A nanobody against UreE: mutations and their interface chemistry

A tryptophan on a β-strand is the most distinctive residue of this site on urease accessory protein UreE, from a Betaproteobacteria bacterium. Around it lie threonine, valine, prolines, several arginines and a serine-rich loop. The binder is a 113-residue nanobody.

Target (possibly one domain of the protein): MGARTIPSLDEAHRLNPHELRSGESSSLLWLTRKLQQAPDSTVGQPSLSLSFDLRSRSRIKACLSDGRDVGIVLPRGTVVRGGEWLAGPGLTVQVLAADEDLIDVRSNTPLKLLRAAYHLGNRHIPVQVSEDFLRLGWDSVLADMLIGLDLNIERLSASFEPEAGAYAHGV

Starting nanobody: QVQLQESGGGLVQAGGSLRLSCAASGNIDNSKLSGWYRQAPGKEREFVAAIDEEDDAFYADSVKGRFTISRDNAKNTVYLQMNSLKPEDTAVYYCASGGFEYWGQGTQVTVSS

Folding the sequences together gives this model.
């Protein structure tokens, strides 16, 4: 029973620990470094699909695309972006940004977007800033606020890569 | 450059205990994981135990409750206390540090029945 937080509501948490122990599965694999560059060969290597919240944590347990359990322990404050690679003994894995329930914010008035980014940042909300839209986690109160600021919003399922900032220390 | 040196291995009877030490020379990034792996003849190297910057410990299921990992940062040393040893624990034990980027040369542990 994950009392405090089941850190993942993603597909990785569907797996039963007893279902993963296939004879030698008592050995946990480790990912302990974020690579500065993609490895020389990417063919046949497993992947991890993780939400931004999980990719911003320094210590989690997750399940690879091939079903093996891994422990991820990175230096405190490390954020992993979609497409980046993690490594450990005998293991190199690409991290993918899982789809999340998000809001995209648009306006025909660029100043409104700039002000929205300022207000969201002032509330310490993780925000992805793109050429002509802002993206953030879906929240009905935030959605109402953004509508009240005369912004166009769209709820969608997509990857999330918010700007680096104070949220890295708060969590 | 970091160099790791294991010590404390040897021959011990089943049910006995050993304490392994891993001394590091050079600067170790304490924010990264340190730990122990082992390799028995004809088998792949397998994880045994790890300790993080907050002294939280992680163990392979096969050693949980019998082995204890600890660290003394003042001495740049990581320890593995091995109790209730079994013949199945016979292996070369390797220390790893710096997020398992640096490895020692290994120390033999042999548990006789």
């Amino acid at each position: 029973m994950g009392a405090r937080t089941i850190p993942s509501l993603d597909e990785a948490h569907r797996l039963n620990p007893h279902e993963l122990r296939s004879g030698e599965s008592s050995s946990l694999l480790w990912l302990t470094r974020k690579l500065q560059q993609a490895p020389d060969s990417t063919v046949g290597q497993p992947s991890l699909s993780l939400s931004f919240d999980l990719r911003s944590r320094s210590r989690i347990k997750a399940c690879l695309s091939d079903g093996r359990d891994v422990g991820i322990v990175l230096p405190r404050g490390t954020v992993v972006r979609g497409g980046e690679w993690l490594a450990g003994p005998g293991l190199t894995v690409q991290v993918l940004a899982a789809d999340e329930d998000l809001i995209d914010v648009r306006s025909n008035t660029p100043l409104k977007l700039l002000r929205a980014a300022y207000h969201l940042g002032n509330r310490h909300i993780p925000v992805q800033v793109s050429e002509d839209f802002l993206r953030l986690g879906w929240d009905s109160v935030l959605a109402d606020m953004l509508i009240g600021l005369d912004l166009n919003i769209e709820r969608l399922s997509a990857s999330f890569e918010p700007e680096a900032g104070a949220y890295a220390h708060g969590v | 450059q970091v160099q790791l040196q294991e010590s404390g291995g040897g021959l011990v009877q089943a049910g006995g205990s050993l304490r392994l030490s891993c001394a590091a020379s050079g600067n170790i990034d304490n924010s990264k994981l340190s730990g122990w792996y082992r390799q028995a003849p004809g088998k792949e190297r397998e994880f045994v135990a790890a300790i993080d910057e907050e002294d939280d410990a992680f163990y392979a299921d096969s050693v949980k409750g019998r082995f204890t990992i600890s660290r003394d940062n003042a001495k740049n040393t990581v320890y593995l206390q091995m109790n209730s040893l079994k013949p199945e624990d016979t292996a070369v034990y390797y220390c790893a540090s710096g997020g398992f980027e640096y490895w020692g040369q290994g120390t033999q542990v042999t548990v006789s029945s």

All structures and binding outcomes here come from computation, not measurement. Residues are numbered sequentially along each chain, not by an antibody scheme. Each mutant is compared with the parent, the best design up to that point.

In the starting model, the nanobody's Leu33, Phe47, Phe58 and Phe100 gather around the target's Trp30. Its Asp52 and Asp56 form salt bridges with target Arg59, and its Glu54 forms one with target Arg76. Mutations are always in the nanobody.

1. Q: How does Phe100→Tyr in CDR3 fare? A: It ranks far worse, and the parent stays. Phe100 rests against the target's Trp30, Thr32 and Pro89, whereas the mutant cannot be placed reliably. Tyrosine adds only a hydroxyl, so this largely nonpolar patch may lack the room or the hydrogen-bond partner for one.

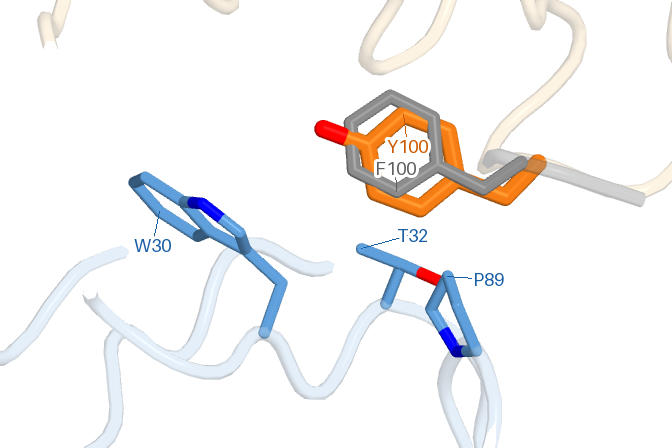
Phe100→Tyr laid onto the parent's pose by target Trp30, Thr32 and Pro89, with the old side chain gray, the new one orange and target residues blue. These views use one predicted model apiece and draw its polar contacts as dashes; the text follows the consensus of the predictions, so the two can differ.

2. Q: What comes of Lys32→Trp in CDR1? A: The modelled interaction gets much stronger, and this mutant becomes the parent. Lysine touches only the target's Pro75, while tryptophan covers Val73, Leu74 and Pro75. A broad ring probably buries this hydrophobic stretch better than a flexible, charged chain. Elsewhere, nanobody Glu53 gains a salt bridge to target Arg59 as Asp56 loses its own, and nanobody Phe58 reaches target Ser22.

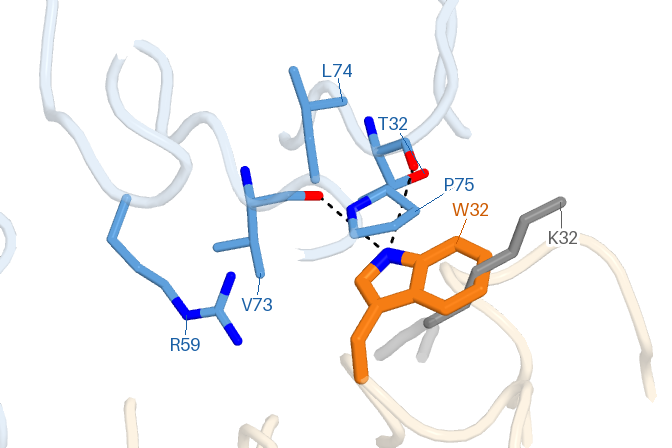
Lys32→Trp with target Thr32, Arg59, Val73, Leu74 and Pro75.

3. Q: What happens with Glu53→Asp + Phe58→Asn in CDR2, together with Gly98→Val + Gly99→Asp in CDR3? A: The mutant is far inferior by the score and is dropped. In the parent, Glu53 pairs with the target's Arg59 and Arg76, Phe58 lies against its Leu20, Arg21, Ser22 and Trp30, and the Gly99 backbone hydrogen-bonds to its Thr32. Gly98 has no steady contact. The mutant has no dependable pose. Losing an aromatic ring or crowding the glycine positions could be responsible, but the four effects cannot be separated.

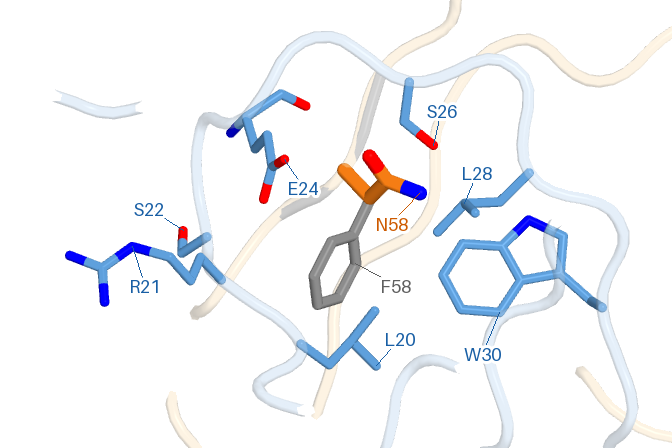
Phe58→Asn laid onto the parent's pose, with target Leu20, Arg21, Ser22 and Trp30 among the residues drawn.

4. Q: Where does Asp56→Asn in CDR2 rank? A: It ranks better and is carried forward. Both side chains sit against the target's Ser22, so the contacts do not explain the gain. One possibility is that, with its salt bridge to target Arg59 already gone, this position is better served by a neutral amide, which costs less to shield from water.

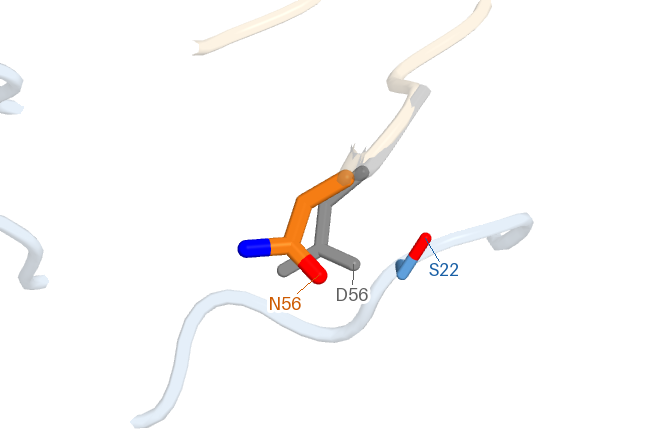
Asp56→Asn beside target Ser22.

5. Q: How does Phe100→Leu in CDR3 compare? A: The ranking is essentially unchanged, so the parent keeps Phe100. Leucine meets the same target residues, Trp30, Thr32 and Pro89, and the nanobody's Leu33 picks up contact with that tryptophan. An aromatic ring appears unnecessary here, since a branched hydrophobic side chain serves about as well.

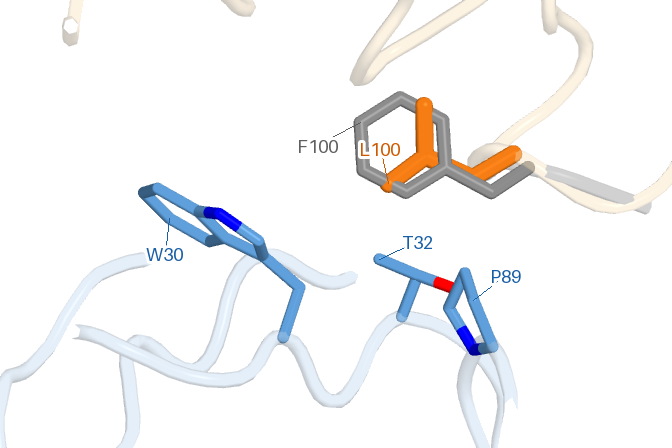
Phe100→Leu with target Trp30, Thr32 and Pro89.

6. Q: What is the effect of Gly99→Trp in CDR3? A: Predicted binding becomes much weaker, and the mutation is discarded. Gly99 hydrogen-bonds through its backbone to the target's Thr32, but with tryptophan no credible complex emerges. A backbone this close to the target strand probably leaves little space for a large side chain, and the loop may also need glycine's flexibility.

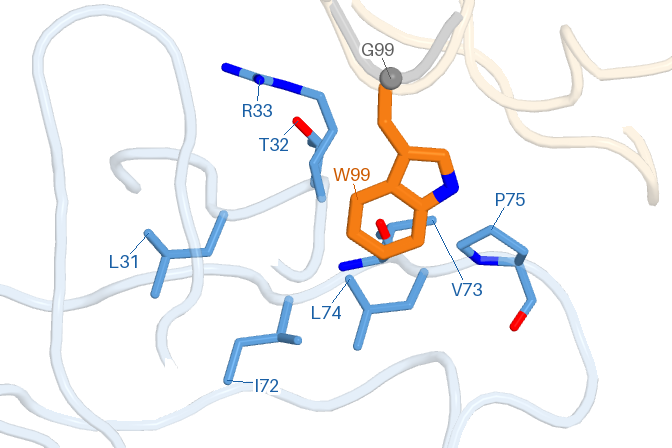
Gly99→Trp laid onto the parent's pose, near target residues 31 to 33 and 72 to 75.

7. Q: And Phe100→Met in CDR3? A: This mutant ranks far below the parent, which is retained. Methionine keeps phenylalanine's contacts with the target's Thr32 and Pro89 but misses Trp30. That alone may not account for so large a drop. Given the leucine result, shape seems to matter as well as hydrophobicity, and a slender, flexible chain may fill the space poorly.

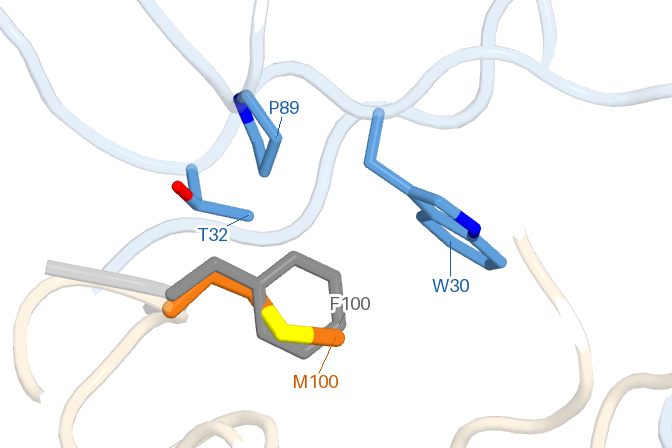
Phe100→Met with target Trp30, Thr32 and Pro89.

8. Q: How does Trp32→Ile + Asp52→Gln + Phe58→Thr + Phe100→Tyr, spanning all three CDRs, perform? A: By the score it is greatly inferior, and nothing is kept. The parent's Trp32 covers target Val73 to Pro75 and hydrogen-bonds to the backbone of target Thr32 and Val73. Its Asp52 pairs with target Arg59, and its Phe58 and Phe100 both meet target Trp30. The mutant gives up two aromatic side chains and an acid, and its placement is uncertain. Phe100→Tyr fares very badly alone, so little can be concluded about the other three.

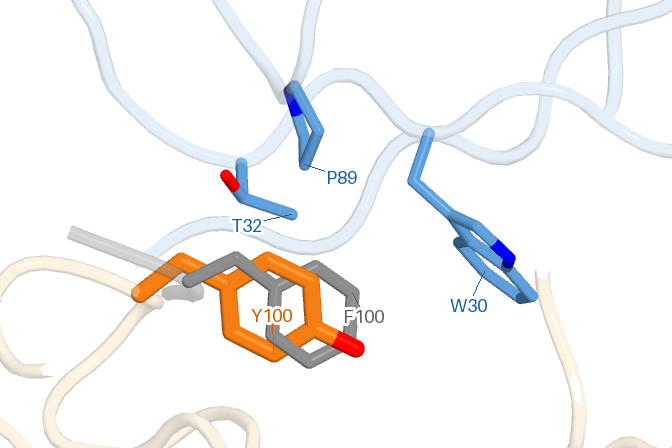
Phe100→Tyr laid onto the parent's pose, with target Trp30, Thr32 and Pro89.

9. Q: What results from Leu33→Phe + Glu53→Asn + Phe58→Trp + Phe100→Leu, across the three CDRs? A: The modelled interaction gets stronger, and all four mutations pass to the new parent. Leu33 touches only the target's Val73 in the outgoing parent, whereas Phe33 also reaches its Trp30 and Thr32. Position 53 trades a salt bridge with target Arg76 for a hydrogen bond to target Arg59. Trp58 keeps the contacts with target Leu20, Arg21 and Trp30 and adds a hydrogen bond to the Arg21 backbone, which phenylalanine cannot donate from its ring. Leu100 holds target Thr32 and Pro89 but not Trp30, and the framework's Asp61 lets go of target Ser26. The larger rings plausibly help, though no single mutation can be credited.

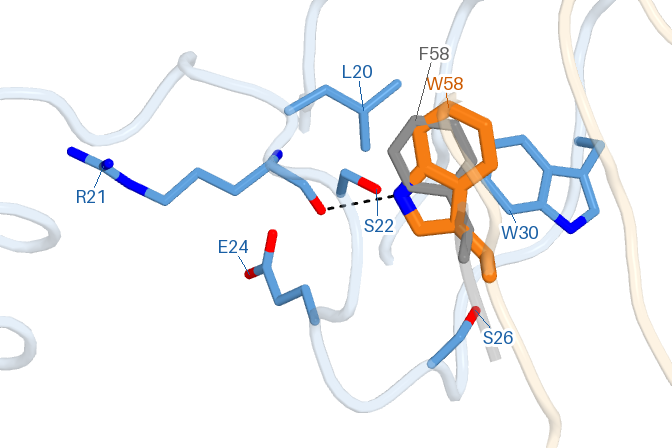
Phe58→Trp with target Leu20, Arg21, Ser22, Glu24, Ser26 and Trp30.

10. Q: What does Asn53→Trp in CDR2 do? A: It ranks worse, so Asn53 remains. Tryptophan leans on the target's Arg59 and Val73 in place of asparagine's hydrogen bond to Arg59. Nanobody Leu100 gains contact with target Trp30, but nanobody Trp32 loses its hydrogen bonds to the backbone of target Thr32 and Val73. The new ring may disturb Trp32, costing more than the added contact is worth.

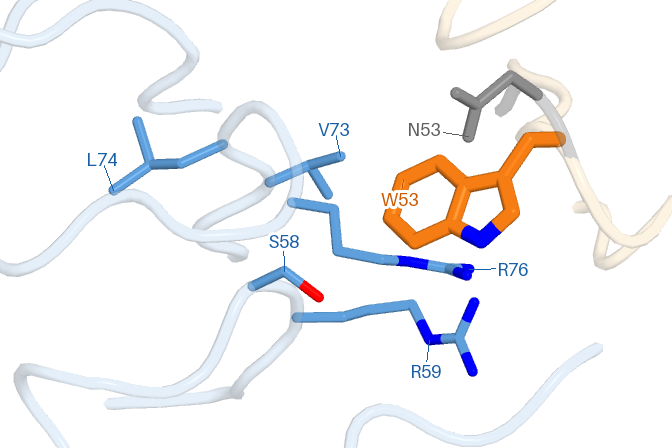
Asn53→Trp with target Ser58, Arg59, Val73, Leu74 and Arg76.

11. Q: How is Asp52→Lys in CDR2 ranked? A: It falls far behind the parent and is set aside. Aspartate lies against the target's Arg59 and forms a salt bridge with it, while the lysine mutant finds no trustworthy pose. The likely reason is that a longer, positive side chain now faces a positive arginine, turning attraction into repulsion.

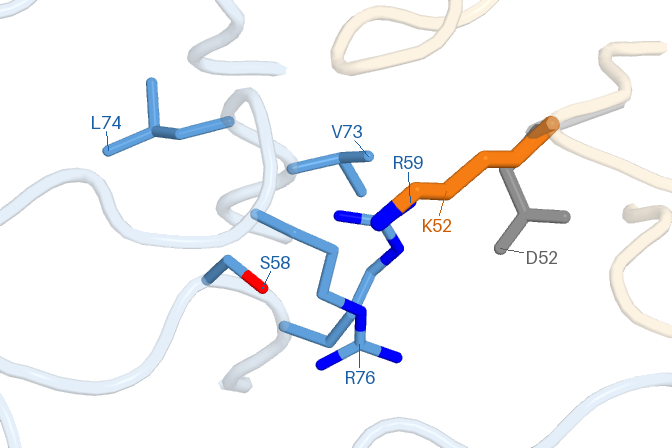
Asp52→Lys laid onto the parent's pose, near target Ser58, Arg59, Val73 and Arg76.

12. Q: What follows from Phe33→Ser + Asn53→Ser + Leu100→Lys + Glu101→Tyr, across the three CDRs? A: The mutant is much inferior by the score, and the parent stands. In the parent, these positions engage the target's Trp30, Thr32, Arg33, Arg59, Val73 and Pro89. The mutant is modelled in a different pose: both serines hydrogen-bond to target Asp150, and Lys100 and Tyr101 make backbone hydrogen bonds with target Ile153. Making hydrophobic positions 33 and 100 polar may undermine the original site, and the new contacts evidently do not compensate.

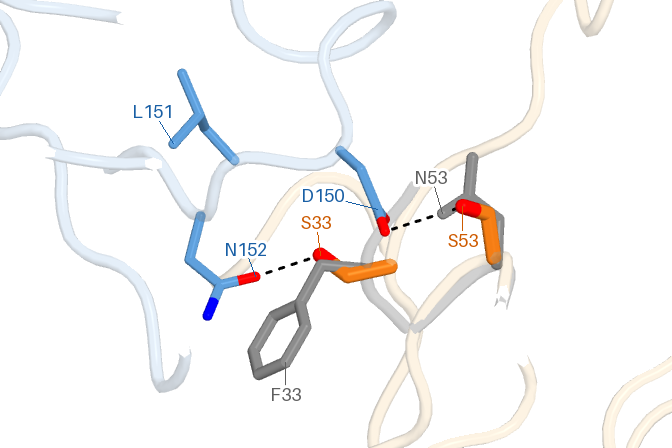
Phe33→Ser + Asn53→Ser, with the parent laid onto the mutant's pose by target Asp150, Leu151 and Asn152.

13. Q: What is the outcome of Trp32→Ala in CDR1? A: The predicted interaction weakens sharply, and Trp32 is kept. Tryptophan spreads over the target's Val73, Leu74 and Pro75 and hydrogen-bonds to the backbone of its Thr32 and Val73. With alanine, the model settles on no reliable arrangement. A methyl group can supply neither that surface nor a side-chain hydrogen bond, which supports reading Trp32 as an anchor.

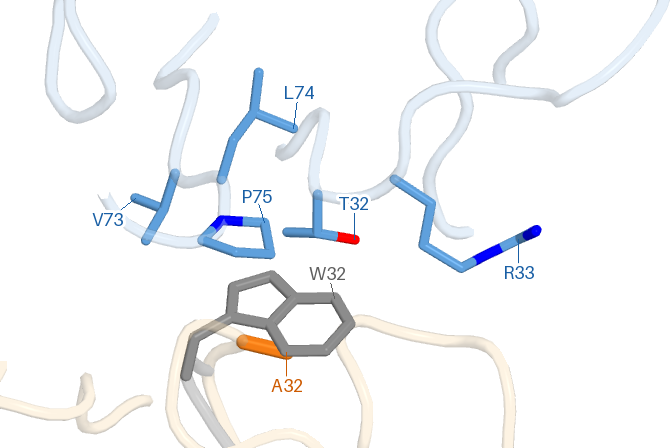
Trp32→Ala laid onto the parent's pose, with target Thr32, Arg33, Val73, Leu74 and Pro75.

14. Q: How does Glu101→Val in CDR3 turn out? A: Mutant and parent rank about level, and the parent continues. Glutamate rests against the target's Arg33, which valine only grazes. Despite the opposite charges, the parent shows no salt bridge here, which may be why the acid is so easily spared.

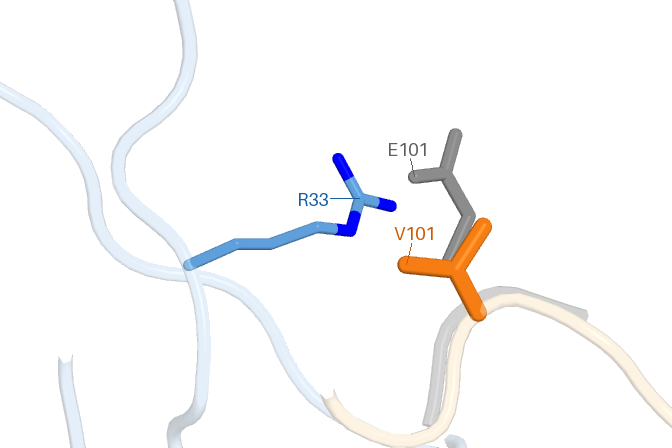
Glu101→Val beside target Arg33.

15. Q: What about Gly98→Glu in CDR3? A: It ranks much worse and is not adopted. Gly98 only brushes the target's Arg33, and although glutamate could in principle pair with arginine, the mutant yields no convincing pose. So faint a contact does not explain the result. Glycine may be needed for the loop's shape, or because space is tight.

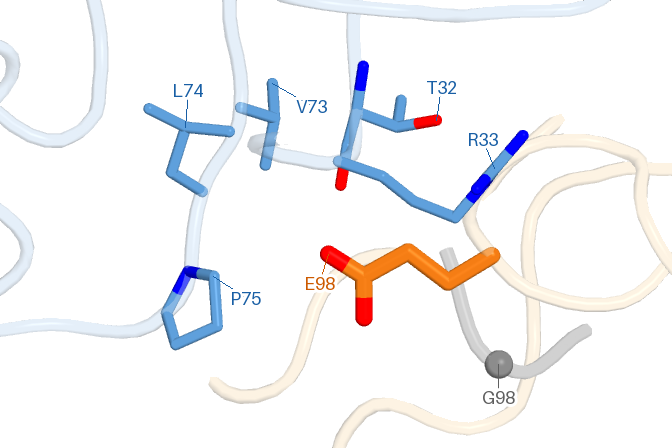
Gly98→Glu laid onto the parent's pose, with target Thr32, Arg33, Val73, Leu74 and Pro75.

16. Q: How does Phe33→Tyr in CDR1, with Asp52→Gly + Ala57→Arg + Tyr59→Trp in CDR2, compare? A: Modelled binding is far weaker, leaving the parent in place. The parent's Phe33 sits against target Trp30, Thr32 and Val73, and its Asp52 pairs with target Arg59. Its Ala57 backbone hydrogen-bonds to target Ser22 and Gly23, while its Tyr59 just skims target Ser26. The mutant cannot be positioned with confidence. The missing salt bridge, a buried hydroxyl or extra bulk by the serine-rich loop could each contribute.

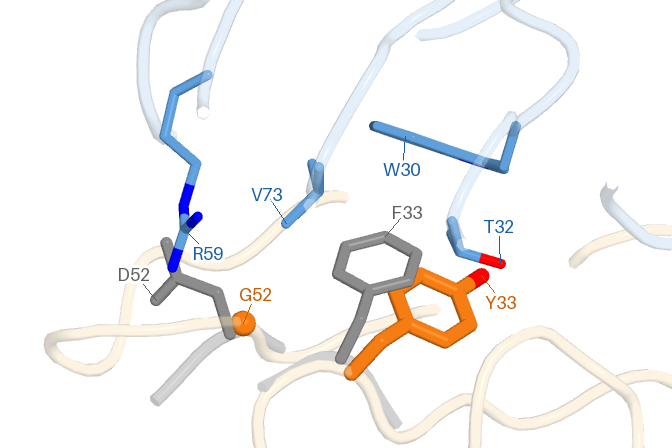
Phe33→Tyr + Asp52→Gly laid onto the parent's pose, with target Trp30, Thr32, Arg59 and Val73.

17. Q: Where does Ala57→Thr + Trp58→Tyr in CDR2, with Leu100→Phe + Glu101→Arg in CDR3, land? A: It is far inferior by the score, and none of it is carried forward. The parent's Ala57 and Trp58 hydrogen-bond to the target loop from Arg21 to Gly23, and its Leu100 and Glu101 touch target Thr32, Pro89 and Arg33. No secure pose is found for the mutant. Phe100 works in earlier parents, so suspicion falls more on an altered fit at the loop or on arginine facing target Arg33, though neither is tested alone.

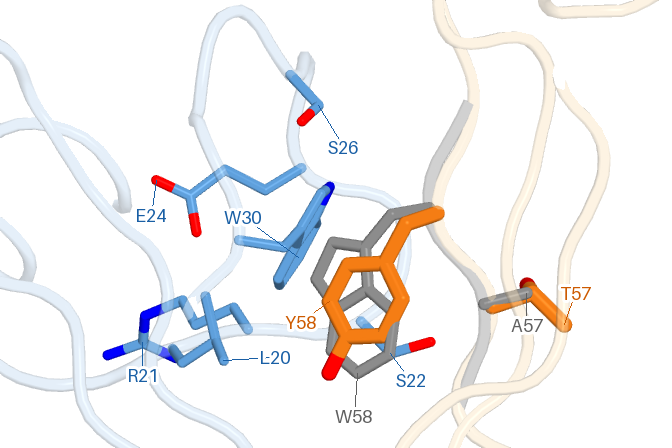
Trp58→Tyr + Ala57→Thr laid onto the parent's pose, with target Leu20, Arg21, Ser22, Glu24, Ser26 and Trp30.

The best design overall is mutant 9, which carries Lys32→Trp + Leu33→Phe + Glu53→Asn + Asp56→Asn + Phe58→Trp + Phe100→Leu relative to the start. It ranks far better than the starting nanobody, and its interface is predicted with confidence.

Final nanobody: QVQLQESGGGLVQAGGSLRLSCAASGNIDNSWFSGWYRQAPGKEREFVAAIDNEDNAWYADSVKGRFTISRDNAKNTVYLQMNSLKPEDTAVYYCASGGLEYWGQGTQVTVSS

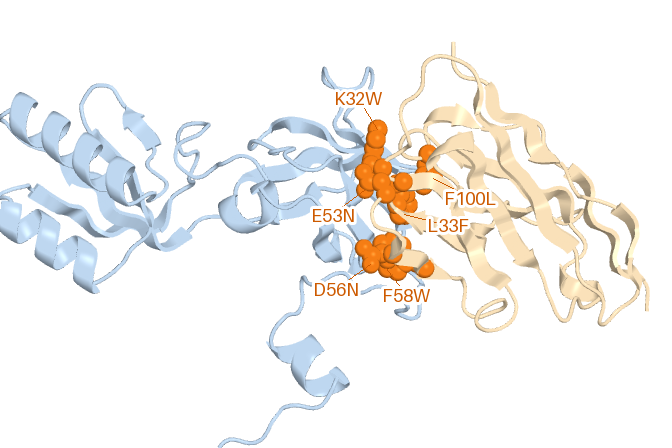
The whole final complex, with the target pale blue, the nanobody pale orange and side chains that differ from the start as orange spheres.

What does this target want from a binder? The predictions favor hydrophobic cover for its strands, with hydrogen bonds to its backbone alongside. The clearest case is tryptophan at nanobody position 32, over target Val73 to Pro75. The best design also surrounds target Trp30 with Phe33, Phe47 and Trp58, although the mutations at 33 and 58 are supported only as part of a group. Nanobody position 100, against target Thr32 and Pro89, suits leucine or phenylalanine.

On the polar side, the predictions favor aspartate at nanobody position 52 facing target Arg59, and asparagine over aspartate at 56. The best design also has Asn53 hydrogen-bonded to target Arg59, Glu54 paired with target Arg76, and the Ala57 backbone bonded to the serine-rich loop. Nanobody positions 98 and 99 are best left as glycine, while 101 accepts glutamate or valine.

The mutations to avoid, by these predictions, are a small side chain at nanobody position 32, a positive charge at 52, a bulky ring at 53, glutamate at 98, tryptophan at 99, and tyrosine or methionine at 100.